Designing a nanobody against a bacterial DUF4240 protein

The target is a bacterial DUF4240 domain-containing protein, and the sequence used here may be just one domain of it. Its binding site spans helices and loops, mixing acidic side chains with hydrophobic patches and exposed backbone.

Target sequence: MKKVSSLLTQDQFWGIIDNSDKGSKLEELLEKLSEDELFGYDYWWNYFHKKSYNQSLWAVAYVVLGGCSDDGFDYFRYWLLTRGKAVFTSAMENADTLCDEFDLLTEDEYPESEEVAYLVMDVFENKLGKDFDDAEIEAESRIEFEEVSMPKIDFEWNEDDEDSIKKVCPNTFAKWWNNDKF

Starting nanobody: QVQLQESGGGLVQPGSSLRLSCAASGFYFRFNSMHWVRQAPGKGPEWVSIIGKDDDSTNYATSVKGRFSISRDNPSKTLYLQMNSLRPEDSAVYYCAREPGSFYDYRTGELRIDYRGQGTQVTVSS

Folding the sequences together gives this model.
Amino acid sequence: MKKVSSLLTQDQFWGIIDNSDKGSKLEELLEKLSEDELFGYDYWWNYFHKKSYNQSLWAVAYVVLGGCSDDGFDYFRYWLLTRGKAVFTSAMENADTLCDEFDLLTEDEYPESEEVAYLVMDVFENKLGKDFDDAEIEAESRIEFEEVSMPKIDFEWNEDDEDSIKKVCPNTFAKWWNNDKF
Amino acid sequence: QVQLQESGGGLVQPGSSLRLSCAASGFYFRFNSMHWVRQAPGKGPEWVSIIGKDDDSTNYATSVKGRFSISRDNPSKTLYLQMNSLRPEDSAVYYCAREPGSFYDYRTGELRIDYRGQGTQVTVSS
Repeated sequence: MKKVSSLLTQDQFWGIIDNSDKGSKLEELLEKLSEDELFGYDYWWNYFHKKSYNQSLWAVAYVVLGGCSDDGFDYFRYWLLTRGKAVFTSAMENADTLCDEFDLLTEDEYPESEEVAYLVMDVFENKLGKDFDDAEIEAESRIEFEEVSMPKIDFEWNEDDEDSIKKVCPNTFAKWWNNDKF
Repeated sequence: QVQLQESGGGLVQPGSSLRLSCAASGFYFRFNSMHWVRQAPGKGPEWVSIIGKDDDSTNYATSVKGRFSISRDNPSKTLYLQMNSLRPEDSAVYYCAREPGSFYDYRTGELRIDYRGQGTQVTVSS
């Protein structure tokens, strides 16, 4: 039985993201994938989204967005994925590297996206005429759908303690704290 | 377009129970954490409860904990609030809402609440 993680390589996944013009062409690229490749894409999308669940990135999102709920942090990390492998990897190593990425956004763009996470399901259903969840269930006879665990967060910062936030992401804090761009 | 429609409110006596419903459409309900918020006349909005998008995780305001129970049915895109042991201070218009990107805006000091429905009135009086 094939593992879902083998249906698309990490390099193929990031190649799709990196060629998507920061997500704007992502739907078009996903439309070219086979059923099995779409399952593989969804696996890596969720894998990296879950792995980016950490306290430092949350501090950056909190500063920039004027606060950040659990769902808000999901949307921030969906947006982060669309920035590409290089930006994502750098932010994973040091969240404060995102400080200048927010300047690249136009007046109507926000560093958060809910809709981009739905694209694989929408493309799958439009292209194949099947409900994505039903298709996953049917494919369990031939594909091992691996689970990805969420990291546990051990916070170093607290929303009631501005200095604790500043310590985590000093450049982002200096530039974006109390900034109403977003 | 996102739509939320609350129902199930009414006029009841203290100690009564009510079950509120919230019908959702225009978004992927199962991928959204959902909230109940209430607003009494002359007061600002008060957060009541949350239910998570991926599990049965729930949380409640201290004033309702142990009396209220939030639940959801993802296939029917419906959110519920079971309210037991109702008190006069529970009287308010009740709204459901999707979790905002920021629940509390540190820049303005205000709750961010995305009201999409008219709410449902709960009145508890003898």

All structures and binding effects here come from a computer model's assessment of the interface, not from measurement. Residues are numbered sequentially along each chain, rather than by an antibody scheme. Each variant is made from, and compared with, the parent sequence, meaning the best design so far.

What does Y28K do? The binder's Tyr28, in CDR1, rests against target Tyr118 and hydrogen-bonds to target Asp122. The result is a large predicted loss, and the model cannot place the variant reliably. Lysine might seem a natural partner for aspartate, but its charge apparently cannot replace the ring and hydroxyl.

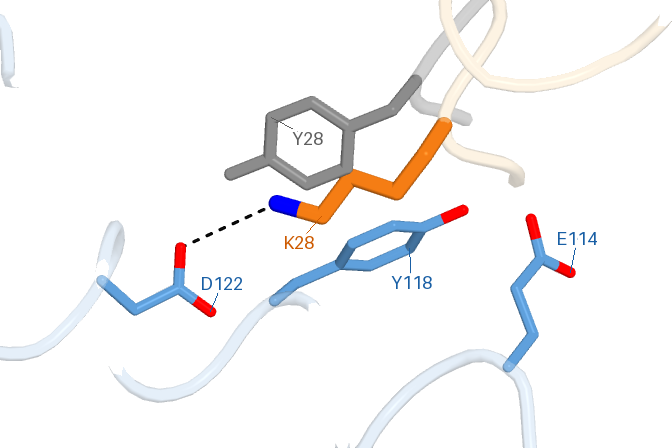
Y28K near target Glu114, Tyr118 and Asp122, with the old side chain in gray, the new one in orange and target residues in blue. Throughout, dashed lines are the polar contacts of just the one model drawn; the text follows the consensus of the predictions, so the two can differ.

How about Y28F, which keeps the ring that meets target Tyr118 and removes the hydroxyl that meets Asp122? This variant is a poorer predicted binder, with an uncertain pose. The setback is smaller than with lysine, suggesting that ring and hydroxyl both contribute.

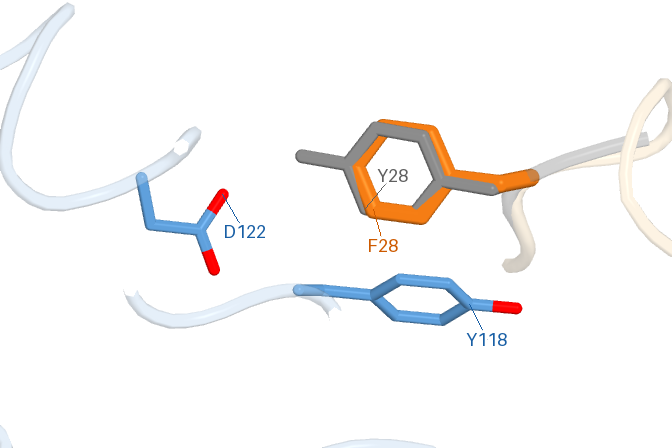
Y28F beside target Tyr118 and Asp122.

What happens with Y28F/R30V, which also replaces a CDR1 arginine that forms a salt bridge with target Asp133? The modelled interface deteriorates sharply, and no dependable pose emerges. Since Y28F alone costs less, losing the salt bridge probably adds to the damage.

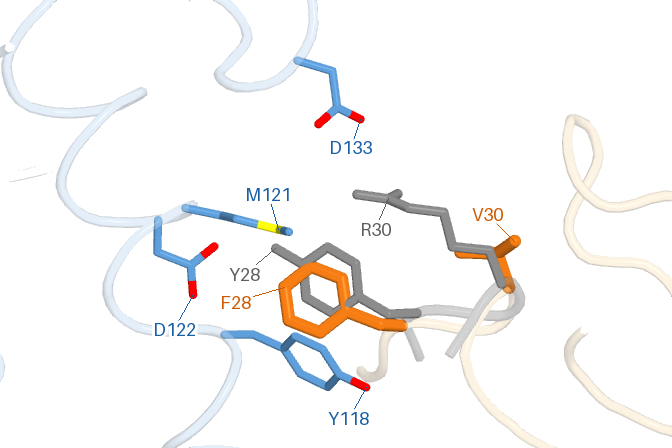
Y28F/R30V with target Tyr118, Met121, Asp122 and Asp133.

And Y28V/R30N? This puts a small branched residue in place of the tyrosine on target Tyr118 and Asp122, and a neutral amide in place of the arginine on Asp133. It is a much poorer predicted binder that the model cannot dock with confidence. Both side chains may be too short, though their effects cannot be separated.

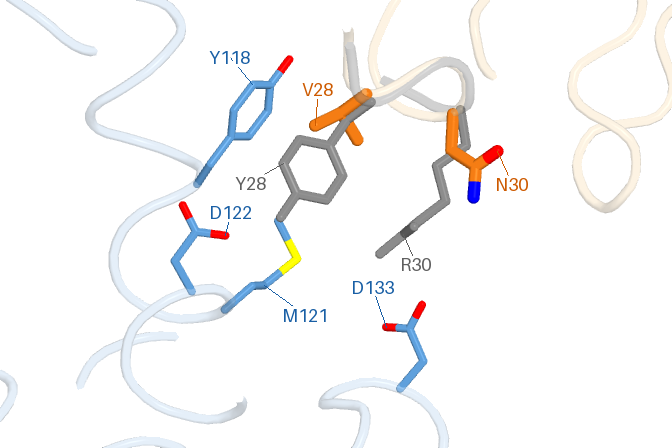
Y28V/R30N laid onto the parent's pose, with target Tyr118, Met121, Asp122 and Asp133.

How does Y28I/R98K fare? Alongside the tyrosine facing target Tyr118 and Asp122, it changes Arg98 in CDR3, which pairs with target Glu114. The predicted loss is large and the binding mode unresolved. Keeping hydrophobicity at one position and positive charge at the other appears insufficient.

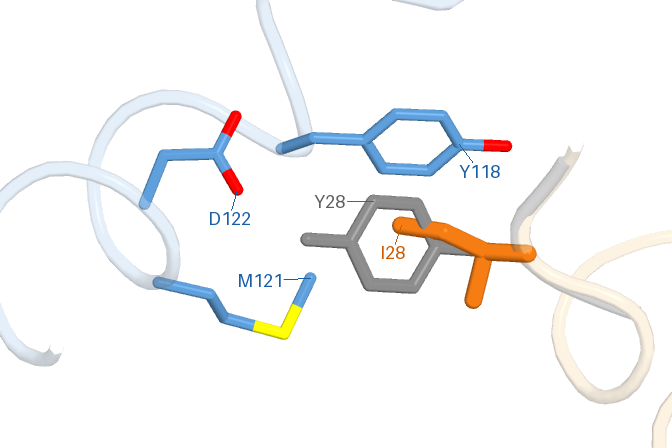
Y28I laid onto the parent's pose, with target Tyr118, Met121 and Asp122.

What about G52R, at a CDR2 glycine that has no consistent contact with the target? The modelled interface improves. Arg52 lies against target Asp70 and forms a salt bridge with it, while binder Ser102 loses its hydrogen bond to the backbone of target Gly66. The new charge pair probably outweighs that bond, and G52R joins the parent sequence.

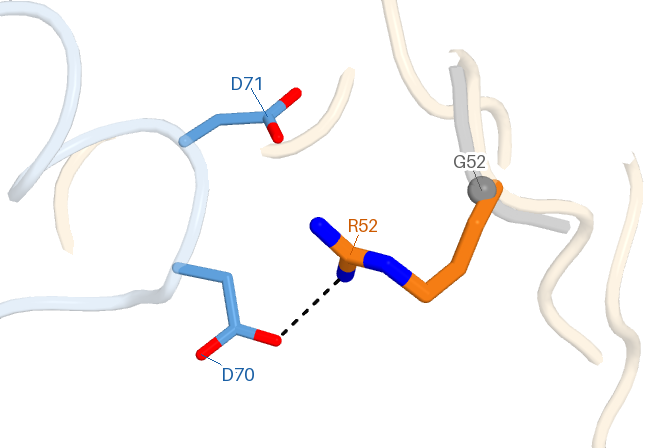
G52R beside target Asp70 and Asp71.

What follows from Y28E/F31Y? Both original CDR1 rings touch target Tyr118, with Tyr28 also bonding to target Asp122 and Phe31 reaching target Met121. This is a far poorer predicted binder, with no trustworthy pose. Glutamate may be repelled by Asp122, and the added hydroxyl may suit the hydrophobic patch badly, but neither mutation is tested alone.

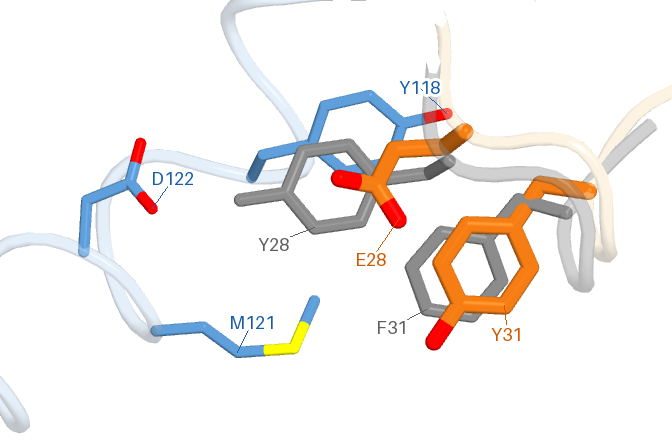
Y28E/F31Y with target Tyr118, Met121 and Asp122.

What is the effect of R107T? In CDR3, Arg107 hydrogen-bonds to the backbone of target Leu65, Asn179 and Phe182 and leans on Gly66 and Asn178. The modelled interface deteriorates greatly, leaving the placement uncertain. Threonine is presumably too short to span these two stretches of the target.

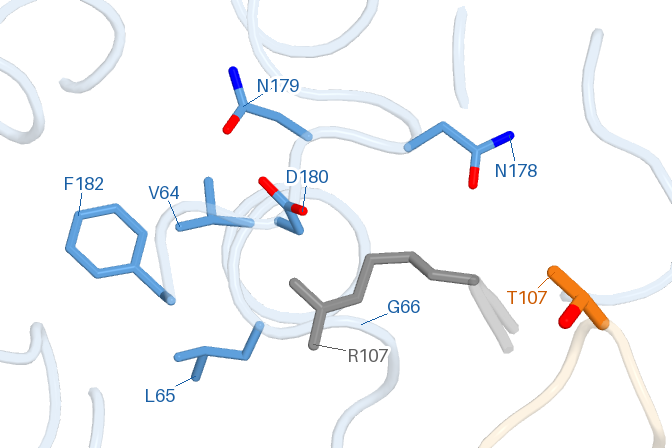
R107T laid onto the parent's pose, with target residues including Leu65, Gly66, Asn178, Asn179 and Phe182.

How does the CDR3 pair E99G/S102V do? Binder Glu99 hydrogen-bonds to target Ser69 and the backbone of Asp70 and Asp71, close to Asp71's negative charge, while binder Ser102 touches target Gly67. The answer is a large predicted gain, and both mutations enter the parent sequence. The new residues only graze the target, but their neighbours rearrange. Binder Pro100 settles on target Asp71 and Tyr75, and binder Phe103 on target Gly66, although some backbone hydrogen bonds to target Ser69 disappear. Relief of charge repulsion is a plausible explanation, but this variant alone cannot assign the credit.

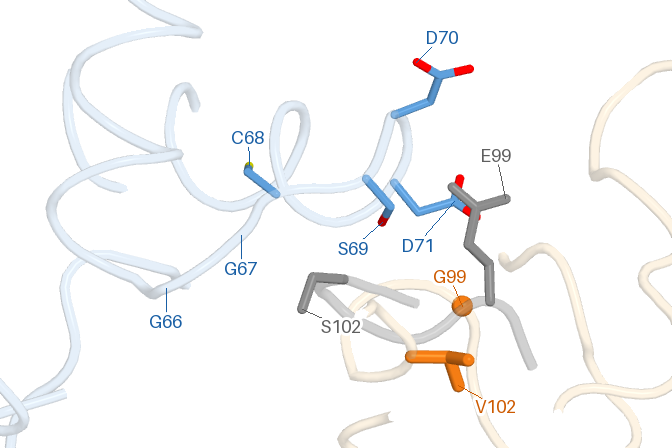
E99G/S102V beside the target stretch from Gly66 to Asp71.

What does V102G change, given that the binder's valine just brushes target Ser69? Predicted binding is essentially unchanged, and the parent sequence keeps Val102. Glycine makes no lasting contact, binder Pro100 regains a backbone bond to target Ser69, and binder Phe103 leaves target Gly66. The valine side chain looks dispensable, which points to E99G as the likelier source of the preceding gain.

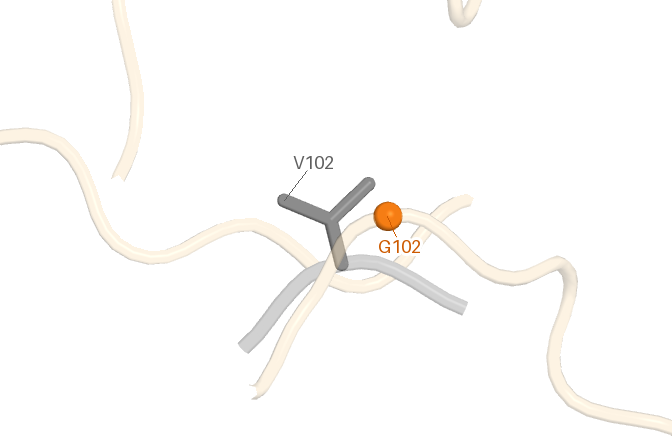
V102G, with no target residue near enough to be drawn.

What about Y104D/D105Q? In CDR3, Tyr104 lightly touches target Gly66 and Gly67, and Asp105 sits against Gly66. A large predicted loss follows, without a reliable pose. Such modest contacts do not readily explain it, though the pair may help shape the loop.

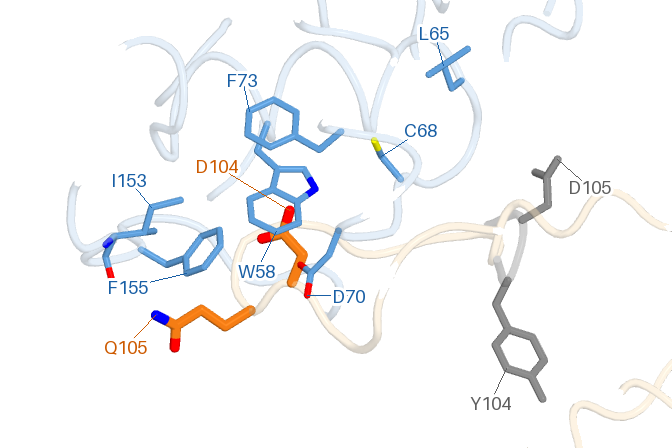
Y104D/D105Q laid onto the parent's pose, with target residues including Trp58, Leu65, Cys68 and Asp70.

How does P100R turn out, replacing the CDR3 proline that rests on target Asp71 and Tyr75? The variant is a better predicted binder and becomes the parent sequence. Arg100 keeps those contacts and adds salt bridges to target Glu112 and Glu114. Among other shifts, binder Lys53 gains a salt bridge to target Asp70, while binder Asn32 loses its hydrogen bond to target Tyr75. Arginine probably suits this spot because its long stem can pack while its charged tip reaches an acidic loop.

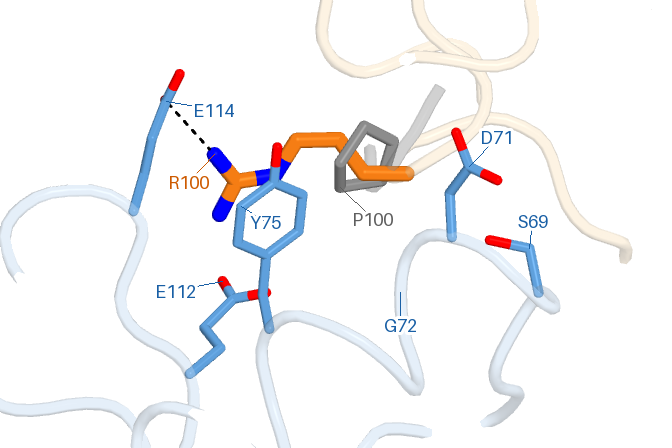
P100R with target Ser69, Asp71, Gly72, Tyr75, Glu112 and Glu114.

What does Y28F do in this parent, where binder Tyr28 lies against target Tyr118, Met121 and Asp122 and hydrogen-bonds to Asp122? The modelled interface deteriorates markedly. Phe28 retains only the Tyr118 contact, and binder Lys53 loses its bridge to target Asp70. The hydroxyl seems to hold the ring in position across the patch.

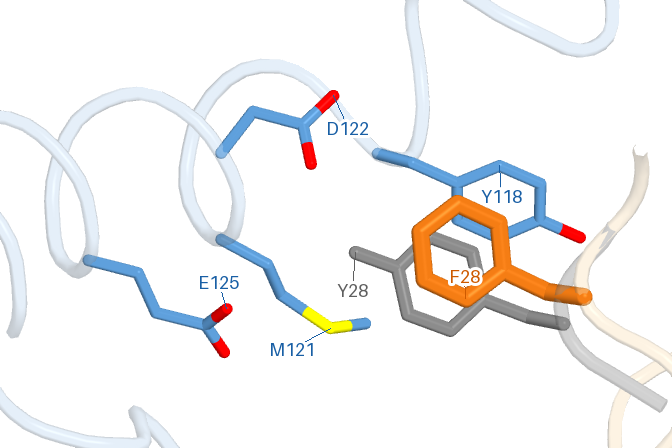
Y28F with target Tyr118, Met121, Asp122 and Glu125.

And K53N/Y106M? Lys53 in CDR2 pairs with target Asp70, Asp71 and Asp74. Tyr106 in CDR3 nestles among target Tyr62, Val63, Gly66, Trp177 and Asn178, hydrogen-bonding to the backbone there. This is a much poorer predicted binder, and its pose is unsettled. Losing the charge, the aromatic anchor or both could be responsible.

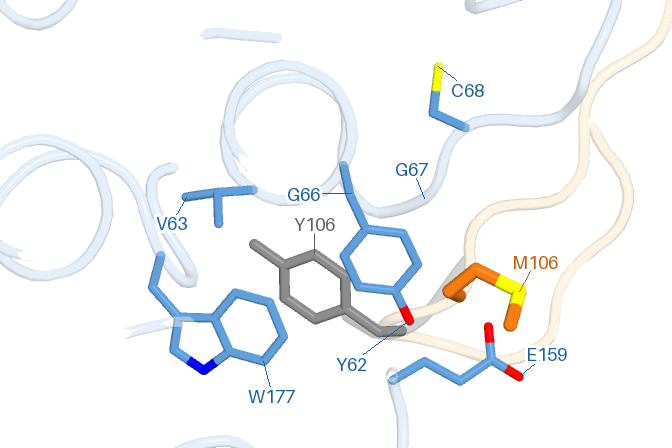
Y106M with target residues including Tyr62, Val63, Gly66 and Trp177.

What comes of F31I, which swaps the CDR1 ring on target Tyr118 and Met121 for a branched hydrophobic side chain? It brings a large predicted loss. Ile31 touches Tyr118 but not Met121, and the bridge from binder Lys53 to target Asp70 goes too. The patch appears to need the reach and flat face of a ring.

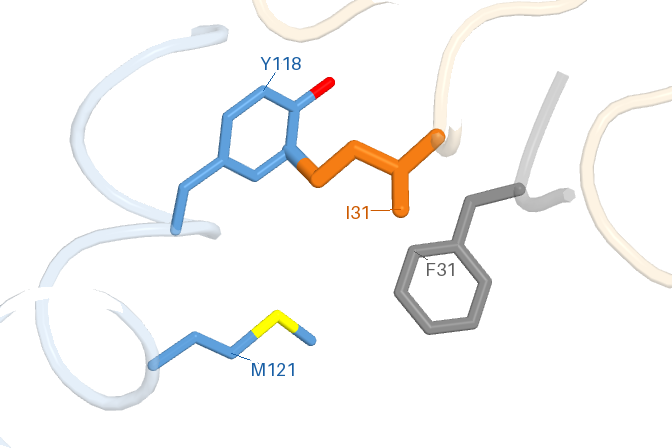
F31I beside target Tyr118 and Met121.

How does R107K compare? It keeps the charge of the binder arginine that bonds to the backbone of target Leu65, Asn179 and Phe182 and touches Gly66 and Asn178. The outcome is a predicted loss. Lys107 still holds Asn178, Asn179 and Phe182 but releases Leu65 and Gly66, and binder Lys53 and Asp105 also lose contacts. Arginine's broad guanidinium group probably links the two target segments in a way that lysine's amine cannot.

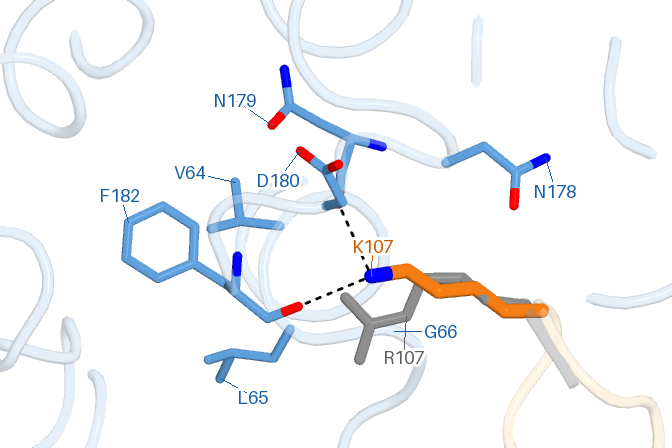
R107K with target residues including Leu65, Gly66, Asn178, Asn179 and Phe182.

The best design overall carries G52R/E99G/P100R/S102V. It is a far better predicted binder than the starting nanobody, and its interface is modelled with confidence.

Final sequence: QVQLQESGGGLVQPGSSLRLSCAASGFYFRFNSMHWVRQAPGKGPEWVSIIRKDDDSTNYATSVKGRFSISRDNPSKTLYLQMNSLRPEDSAVYYCARGRGVFYDYRTGELRIDYRGQGTQVTVSS

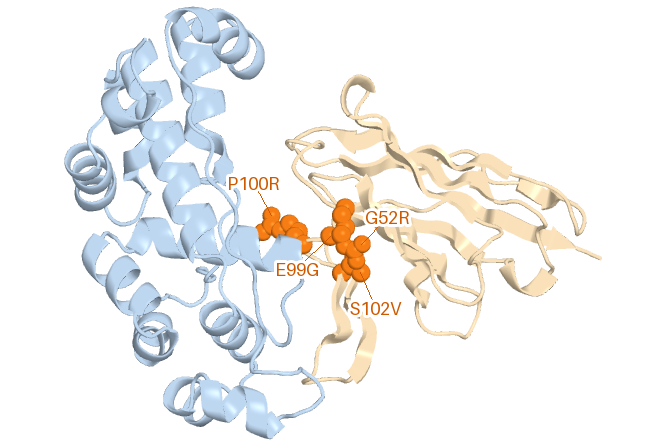
The final complex, with the target in pale blue, the binder in pale orange and side chains that differ from the start as orange spheres.

The predictions favor a binder that meets this target's acidic surface with positive charge. In the final model, binder Lys53 faces target Asp70, Asp71 and Asp74, binder Arg98 and Arg100 engage the target loop bearing Glu112 and Glu114, and binder Arg30 pairs with target Asp133. Arginine is also favored at binder position 52, although its salt bridge is not among the final contacts. Glycine appears preferable to glutamate at position 99, while position 102 accepts valine or glycine.

The predictions also favor particular shapes: tyrosine at binder position 28 and phenylalanine at 31 for the target helix bearing Tyr118, Met121 and Asp122, and arginine at 107 for the exposed target backbone. Binder Tyr104, Asp105 and Tyr106 are best retained too, though the evidence for them, as for Arg30, Lys53 and Arg98, comes from paired mutations. The changes to avoid are acidic residues next to the target's own acids and seemingly conservative swaps at the anchors, where losing a hydroxyl, a ring or a guanidinium group is enough to weaken predicted binding.